User: The target is a Type I restriction endonuclease from Helicobacter.

Target sequence: MNSLCEITSSKRIFYSEYVEYGIPFYRSKEIIEFSKGNNPQNELFIDENKYNDIANKFGVPQANDILLTSVGTLGIPYLVPKDKKFYFKDGNLTWFKNFKNITSLFLFYWFKSPQGKEKLDSIAIGSTQQALTIAALKAVNIHLPHTDIIRILNEQLNGIQNKIENNTKQIQNLQAMRDMLLKAIFA

Starting minibinder: MTFEKMKEKLKFLYKKTGQNVTEEELDSQAYTILFAVKESGSDNDEETLSNLDKAAEEYLKSI

Predicted complex (target, then binder):
């Protein structure tokens, strides 16, 4: 993995820096909810000036970066969507960024696949609460397609990802409409 | 078996692009793509295979 992308962490945000409104600040629990197709509840926020300072000094998540849960409920990936401003908690999320040759989407589905899950489980350390270390993740060998092949495959994976995102939005919309209808019936 | 069909398609793509591939690489790549197809809720593996053919043809024309 180390040859594919940069593997790192976010900068720490202290509890005193959370605000009532602002830029979303995600923990592992929000990432897990996104993986289920849900919108998280009780989100945390940071000030936009703080976000911009971090973005200028260190960088922030960009479209097609990956966040991976790395402590506790580990091995759940999140593909960063286009045009989403957010920051995230250090310690339990690992950040994959600066991908070579448009490889992030292939890696994202590799993480979600049974073979990826099995590999991550095999390198996890700890007995009671397991963890994926950055060093262990860097050492994982993934058999990437050649550049010409990955380009062809990536068109298909992008189409699939767009369909999944559209289906998730449609399910959320239908659930909201059902809830509105139930309120109207029982009101 | 849809896995074997996906592997055969990938072998064909590697041949058309003049690239080498090992059996281990083919297995890993085929498994990843099929998992993505199943995640989409699409049950039409044949559509995915046909789209790969079209994408390969378009790519080869661009070079």
């Amino acid at each position: 993995m180390n040859s594919l992308c940069e593997i790192t962490s976010s900068k720490r945000i202290f509890y005193s820096e959370y605000v009532e409104y602002g830029i979303p600040f995600y923990r592992s629990k929000e990432i897990i909810e996104f993986s289920k197709g849900n919108n998280p509840q009780n989100e945390l926020f940071i000030d936009e000036n703080k976000y911009n300072d971090i973005a200028n000094k260190f960088g922030v998540p960009q479209a097609n970066d990956i966040l991976l849960t790395s402590v506790g409920t580990l091995g759940i990936p999140y593909l960063v969507p286009k045009d989403k401003k957010f920051y995230f908690k250090d310690g339990n999320l690992t950040w994959f960024k600066n991908f070579k040759n448009i490889t992030s989407l292939f890696l994202f589905y590799w993480f979600k696949s049974p073979q990826g899950k099995e590999k991550l489980d095999s390198i996890a350390i700890g007995s009671t609460q397991q963890a994926l270390t950055i060093a262990a993740l860097k050492a994982v060998n993934i058999h990437l397609p050649h550049t010409d092949i990955i380009r062809i495959l990536n068109e298909q994976l992008n189409g699939i990802q767009n369909k999944i995102e559209n289906n998730t939005k449609q399910i959320q919309n239908l659930q909201a409409m059902r809830d509105m209808l139930l309120k109207a019936i029982f009101a | 078996m849809t896995f074997e069909k996906m592997k055969e398609k990938l072998k064909f793509l590697y041949k058309k692009t003049g690239q080498n591939v090992t059996e281990e690489e083919l297995d890993s790549q085929a498994y990843t793509i099929l998992f993505a197809v199943k995640e989409s809720g699409s049950d039409n593996d044949e559509e995915t295979l046909s789209n790969l053919d079209k994408a390969a043809e378009e790519y080869l024309k661009s070079i």

Expert: Every structure and effect described here is computed, not measured.

User: The binder's Ile33 rests on the target's Leu153, and its Ser42 grazes target Lys163. True or false: I33F + S42D is predicted to favor binding.

Expert: True, and this candidate becomes the baseline. Phe33 reaches target Leu153, Gln156 and Leu157, while Asp42 only grazes Lys163. The ring probably covers more hydrophobic surface, though neither swap is isolated.

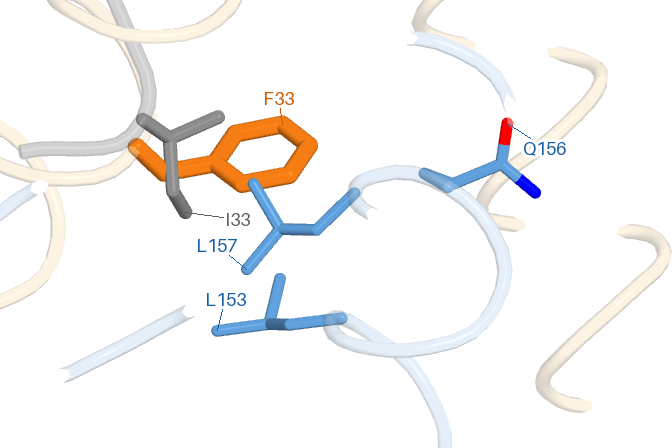
I33F beside target Leu153, Gln156 and Leu157, with the old side chain gray, the new orange and target residues blue. Only one of the repeated predictions is pictured each time, with dashes for its possible hydrogen bonds; the text goes by what most predictions agree on, which may be fewer bonds.

User: Binder Glu24 hydrogen-bonds to target His143, and binder Leu52 contacts target Gln156. Is predicted binding stronger or weaker with E24Y + L52W?

Expert: Much weaker. No reliable placement emerges, so contacts cannot explain the drop.

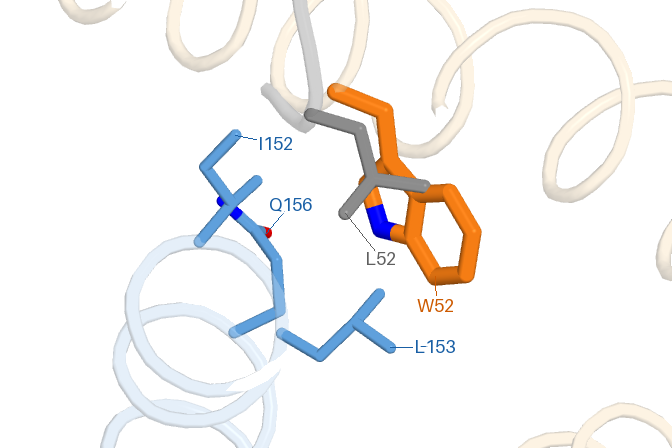
L52W with target Ile152, Leu153 and Gln156.

User: Binder Ser28 hydrogen-bonds to the target's Gln115 and touches its His143. Where does S28K land relative to the baseline?

Expert: Far below it in the predictions, with an uncertain pose. Lysine may be too long for this spot.

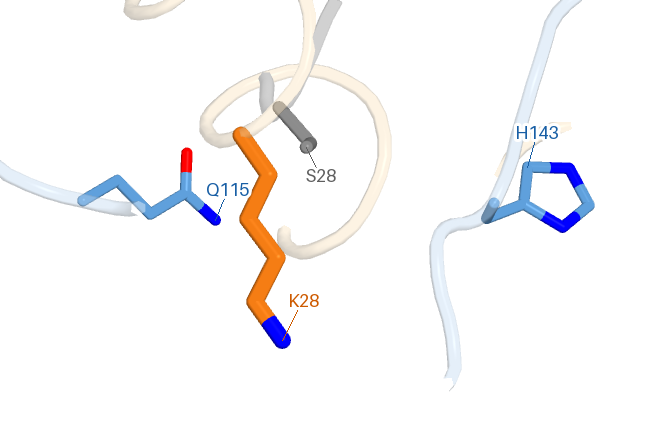
S28K with target Gln115 and His143.

User: Binder Gln29 hydrogen-bonds to the target backbone at His143 and Leu144, and touches Pro145. Does Q29V weaken predicted binding?

Expert: It strengthens it, in fact, and is kept. Val29 trades those bonds for packing against target Phe106 and Pro145, a nonpolar patch that plausibly suits it.

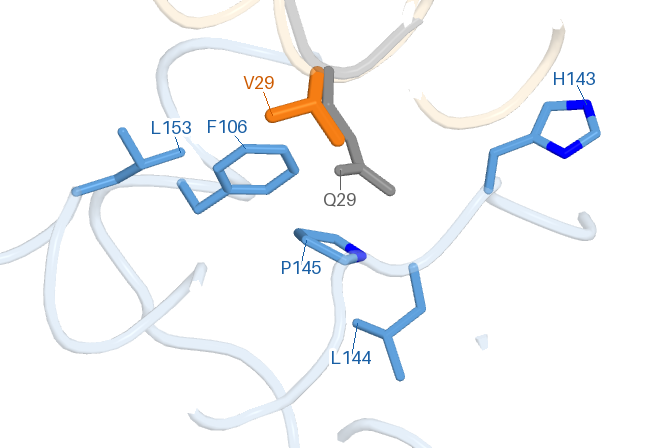
Q29V with target Phe106, His143, Leu144 and Pro145.

User: Binder Gln19 hydrogen-bonds to target His146, and binder Asn51 shares a backbone hydrogen bond with target Gln156. True or false: Q19I + N51D favors modelled binding.

Expert: False; it disfavors it. Asp51 keeps its bond, while Ile19 lies against target His146 and Ile149 without one. That lost bond or the added charge may be responsible.

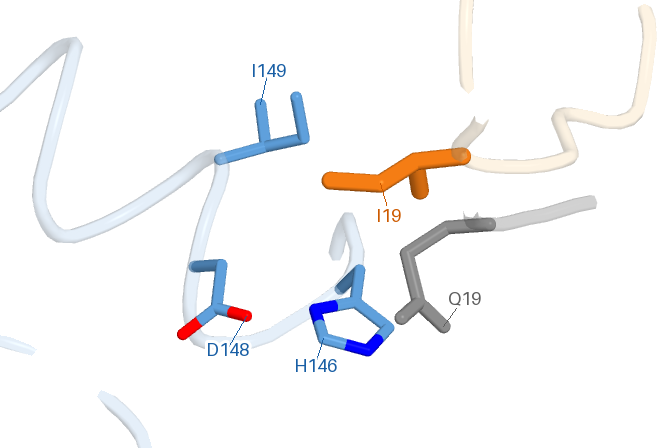
Q19I with target His146, Asp148 and Ile149.

User: Binder Tyr31 brushes target Gln115, and binder Ala55 touches target Glu155. Is expected binding stronger or weaker with Y31P + A55Y?

Expert: Stronger, so both carry forward. Pro31 still only brushes Gln115, while Tyr55 spans target Glu155 and Gln156. Its broader surface may help, but the credit cannot be divided.

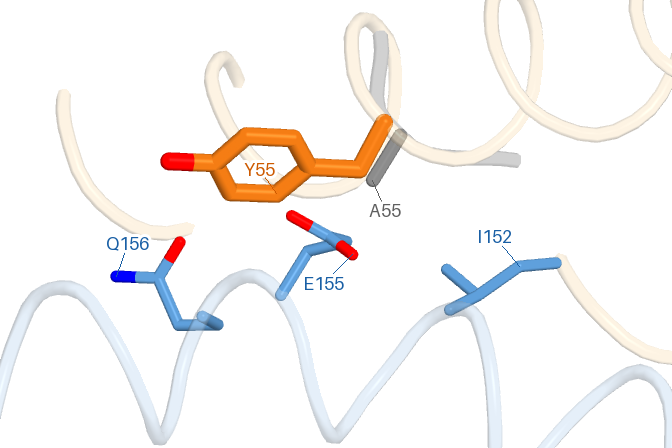
A55Y with target Ile152, Glu155 and Gln156.

User: Binder Thr48 hardly reaches target Gln156. Where does T48Y land?

Expert: It is predicted below the baseline. Tyr48 gains packing against target Gln156 and Ile160, so the contacts leave the decline unexplained.

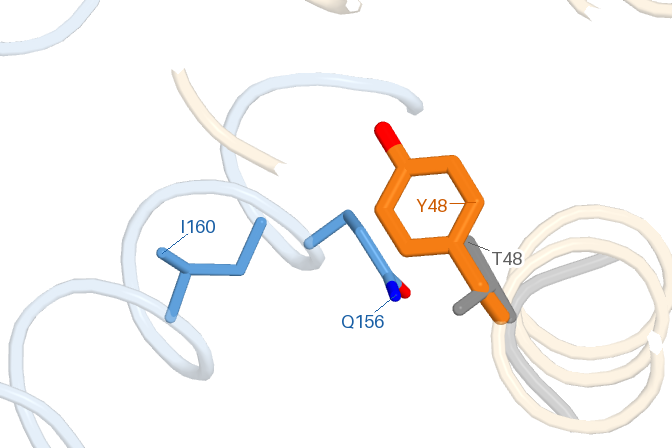
T48Y with target Gln156 and Ile160.

User: Binder Val29 now leans on target Pro145. Would V29D make a weaker predicted binder?

Expert: Yes, far weaker, with no dependable pose. Burying a charge against this largely nonpolar patch is probably costly.

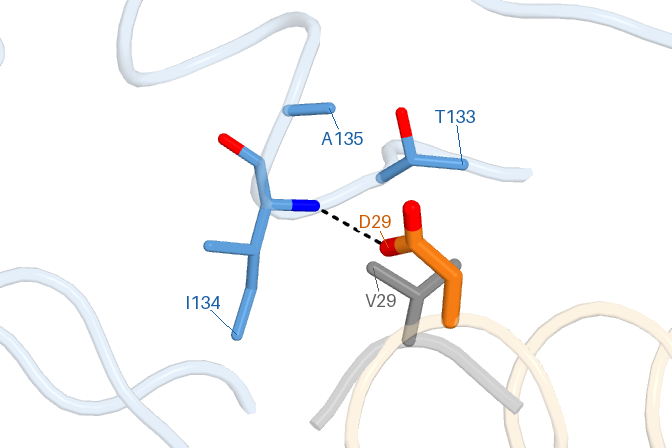
V29D, with the old binder overlaid on the new pose near target Thr133, Ile134 and Ala135.

User: Take that same valine against target Pro145. True or false: V29Q is predicted to favor binding.

Expert: True, giving a new baseline. Gln29 hydrogen-bonds to target Leu144's backbone and contacts Pro145, while binder Tyr14 gains a bond to target His146's backbone. This reverses the earlier preference, perhaps because Pro31 and Tyr55 alter how the binder sits.

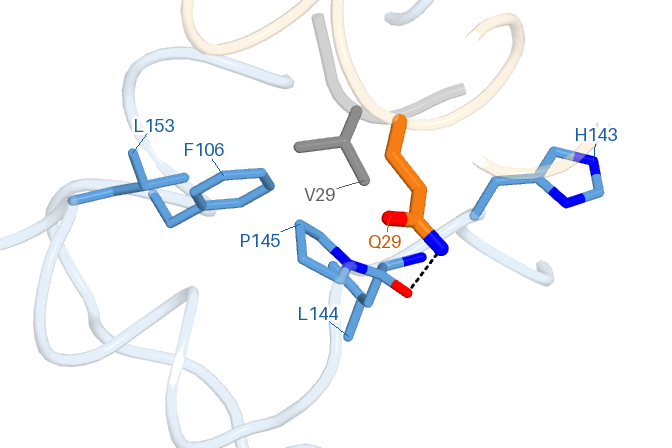
V29Q with target Phe106, His143, Leu144 and Pro145.

User: Binder Gln19 and Gln29 hydrogen-bond to target His146 and Leu144, respectively. Is computed binding stronger or weaker with Q19I + Q29D?

Expert: Much weaker, and the placement is unreliable. Asp29 is the likelier culprit, given its effect alone, though Ile19 may contribute.

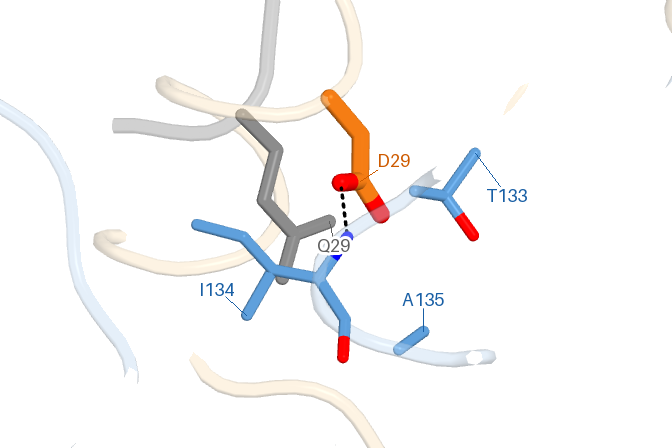
Q29D, with the old binder overlaid on the new pose near target Thr133, Ile134 and Ala135.

User: Binder Leu52 now sits against target Leu153. Where does L52V fall relative to the baseline?

Expert: Far below, by prediction. Val52 only skims target Ile152, Leu153 and Gln156, and binder Leu10 loses its Leu153 contact. Valine seems too short to fill the space.

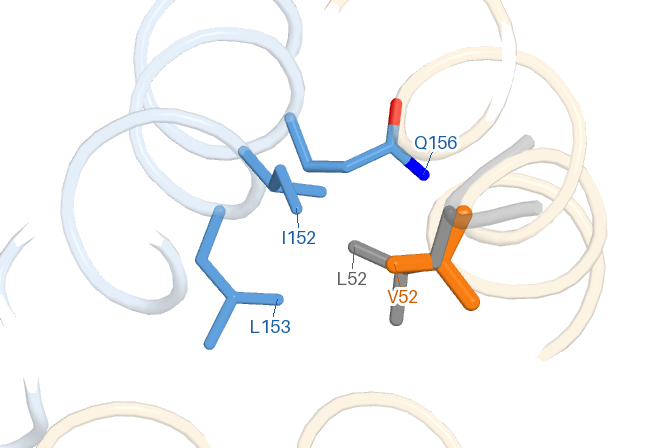
L52V with target Ile152, Leu153 and Gln156.

User: Binder Thr32 nestles against target Phe106, Tyr109 and Trp110, hydrogen-bonding to Gln115. Binder Tyr59 contacts target Arg151 and Ile152, hydrogen-bonding to Asp148. Does T32S + Y59H weaken predicted binding?

Expert: Yes, greatly. His59 keeps tyrosine's contacts, but Ser32 loses its bond and scarcely reaches the aromatic rings. That suggests threonine's methyl group matters, although the swaps come together.

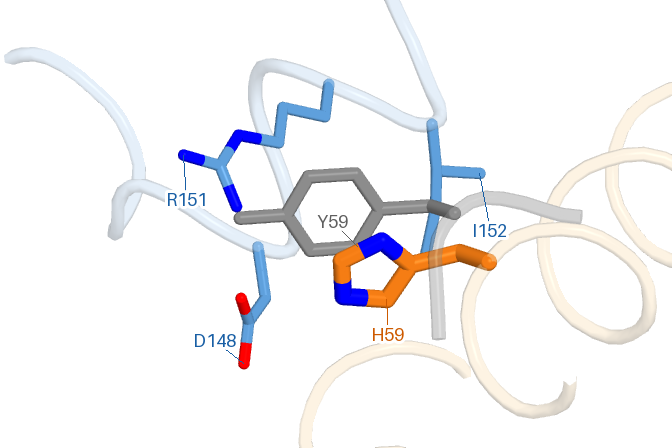
Y59H with target Asp148, Arg151 and Ile152.

User: Binder Leu10 and Leu13 cover target Leu153 and Ile152, respectively. True or false: L10R + L13Q favors modelled binding.

Expert: False; it strongly disfavors it, leaving no trustworthy pose. Charged and polar replacements probably suit this hydrophobic surface poorly, and may also disturb the binder's fold.

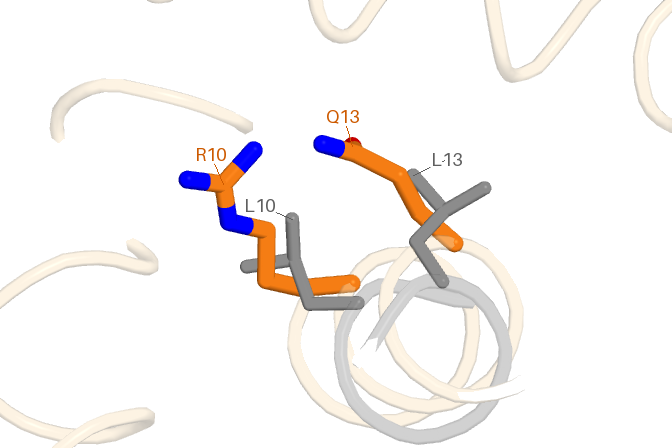
L10R + L13Q, with the old binder overlaid on the new pose.

User: Binder Gln19 touches and hydrogen-bonds to target His146. Is expected binding stronger or weaker with Q19N?

Expert: Neither; it is about equal, so the baseline stays. Asn19 keeps the bond and adds one to target Asp148. The shorter amide apparently does the same job.

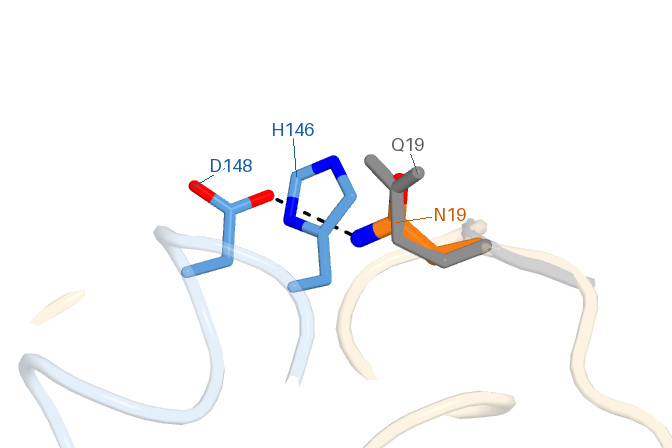
Q19N with target His146 and Asp148.

User: Binder Phe33 contacts target Leu153, Gln156 and Leu157, while binder Val37 grazes target Ile160. Where does F33M + V37Y land?

Expert: Below the baseline in the predictions. Met33 loses the Gln156 contact, and Tyr37 still hardly meets Ile160. Losing the ring at 33 is a plausible cause, but Tyr37 cannot be excluded.

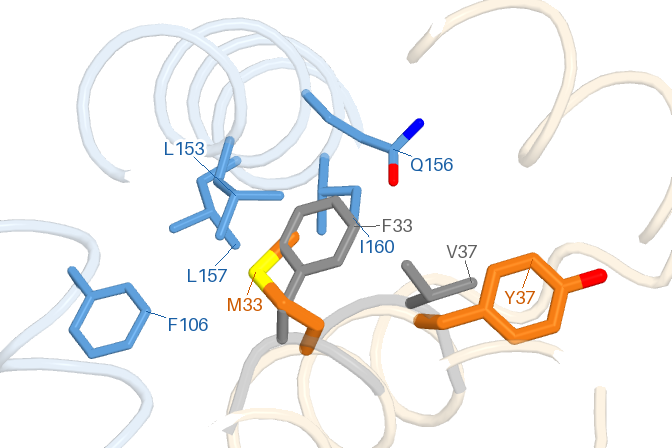
F33M + V37Y with target Phe106, Leu153, Gln156, Leu157 and Ile160.

User: Which candidate is best overall?

Expert: The one carrying Y31P + I33F + S42D + A55Y, with glutamine back at 29. Its predicted binding is far better than the start's, and its confidently modelled interface includes a salt bridge from binder Asp42 to target Lys163.

Its sequence: MTFEKMKEKLKFLYKKTGQNVTEEELDSQAPTFLFAVKESGDDNDEETLSNLDKYAEEYLKSI

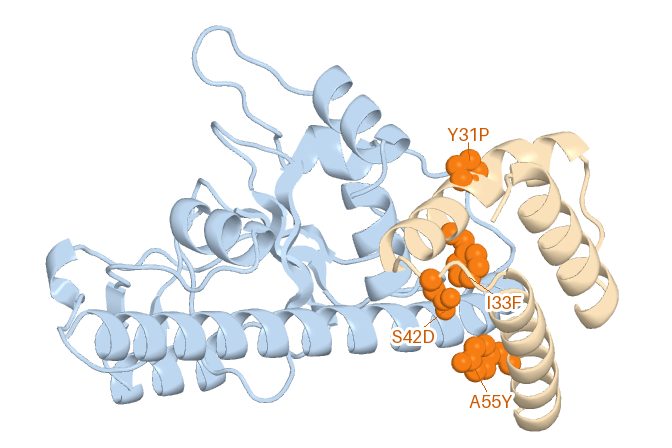
The final complex, with the target pale blue, the binder pale orange and side chains that differ from the start as orange spheres.

User: What does this target want from a binder?

Expert: The predictions favor hydrophobic cover for the target helix bearing Ile152, Leu153 and Leu157, supplied by binder Leu10, Leu13, Phe33 and Leu52. Binder Tyr55 and Tyr59 lie along that helix's polar residues, and binder Thr32 fits the target's aromatic cluster of Phe106, Tyr109 and Trp110. Apart from Leu52, these preferences rest on paired swaps.

Along the target loop from His143 to His146, they favor an amide at binder position 19, a small serine at 28, and uncharged glutamine or valine at 29, depending on the surrounding sequence.

They disfavor lysine at 28, aspartate at 29, polar replacements at 10 and 13 together, and shortening Leu52 to valine. Bulk alone is not rewarded either: tyrosine at 48 touches more of the target yet fares worse.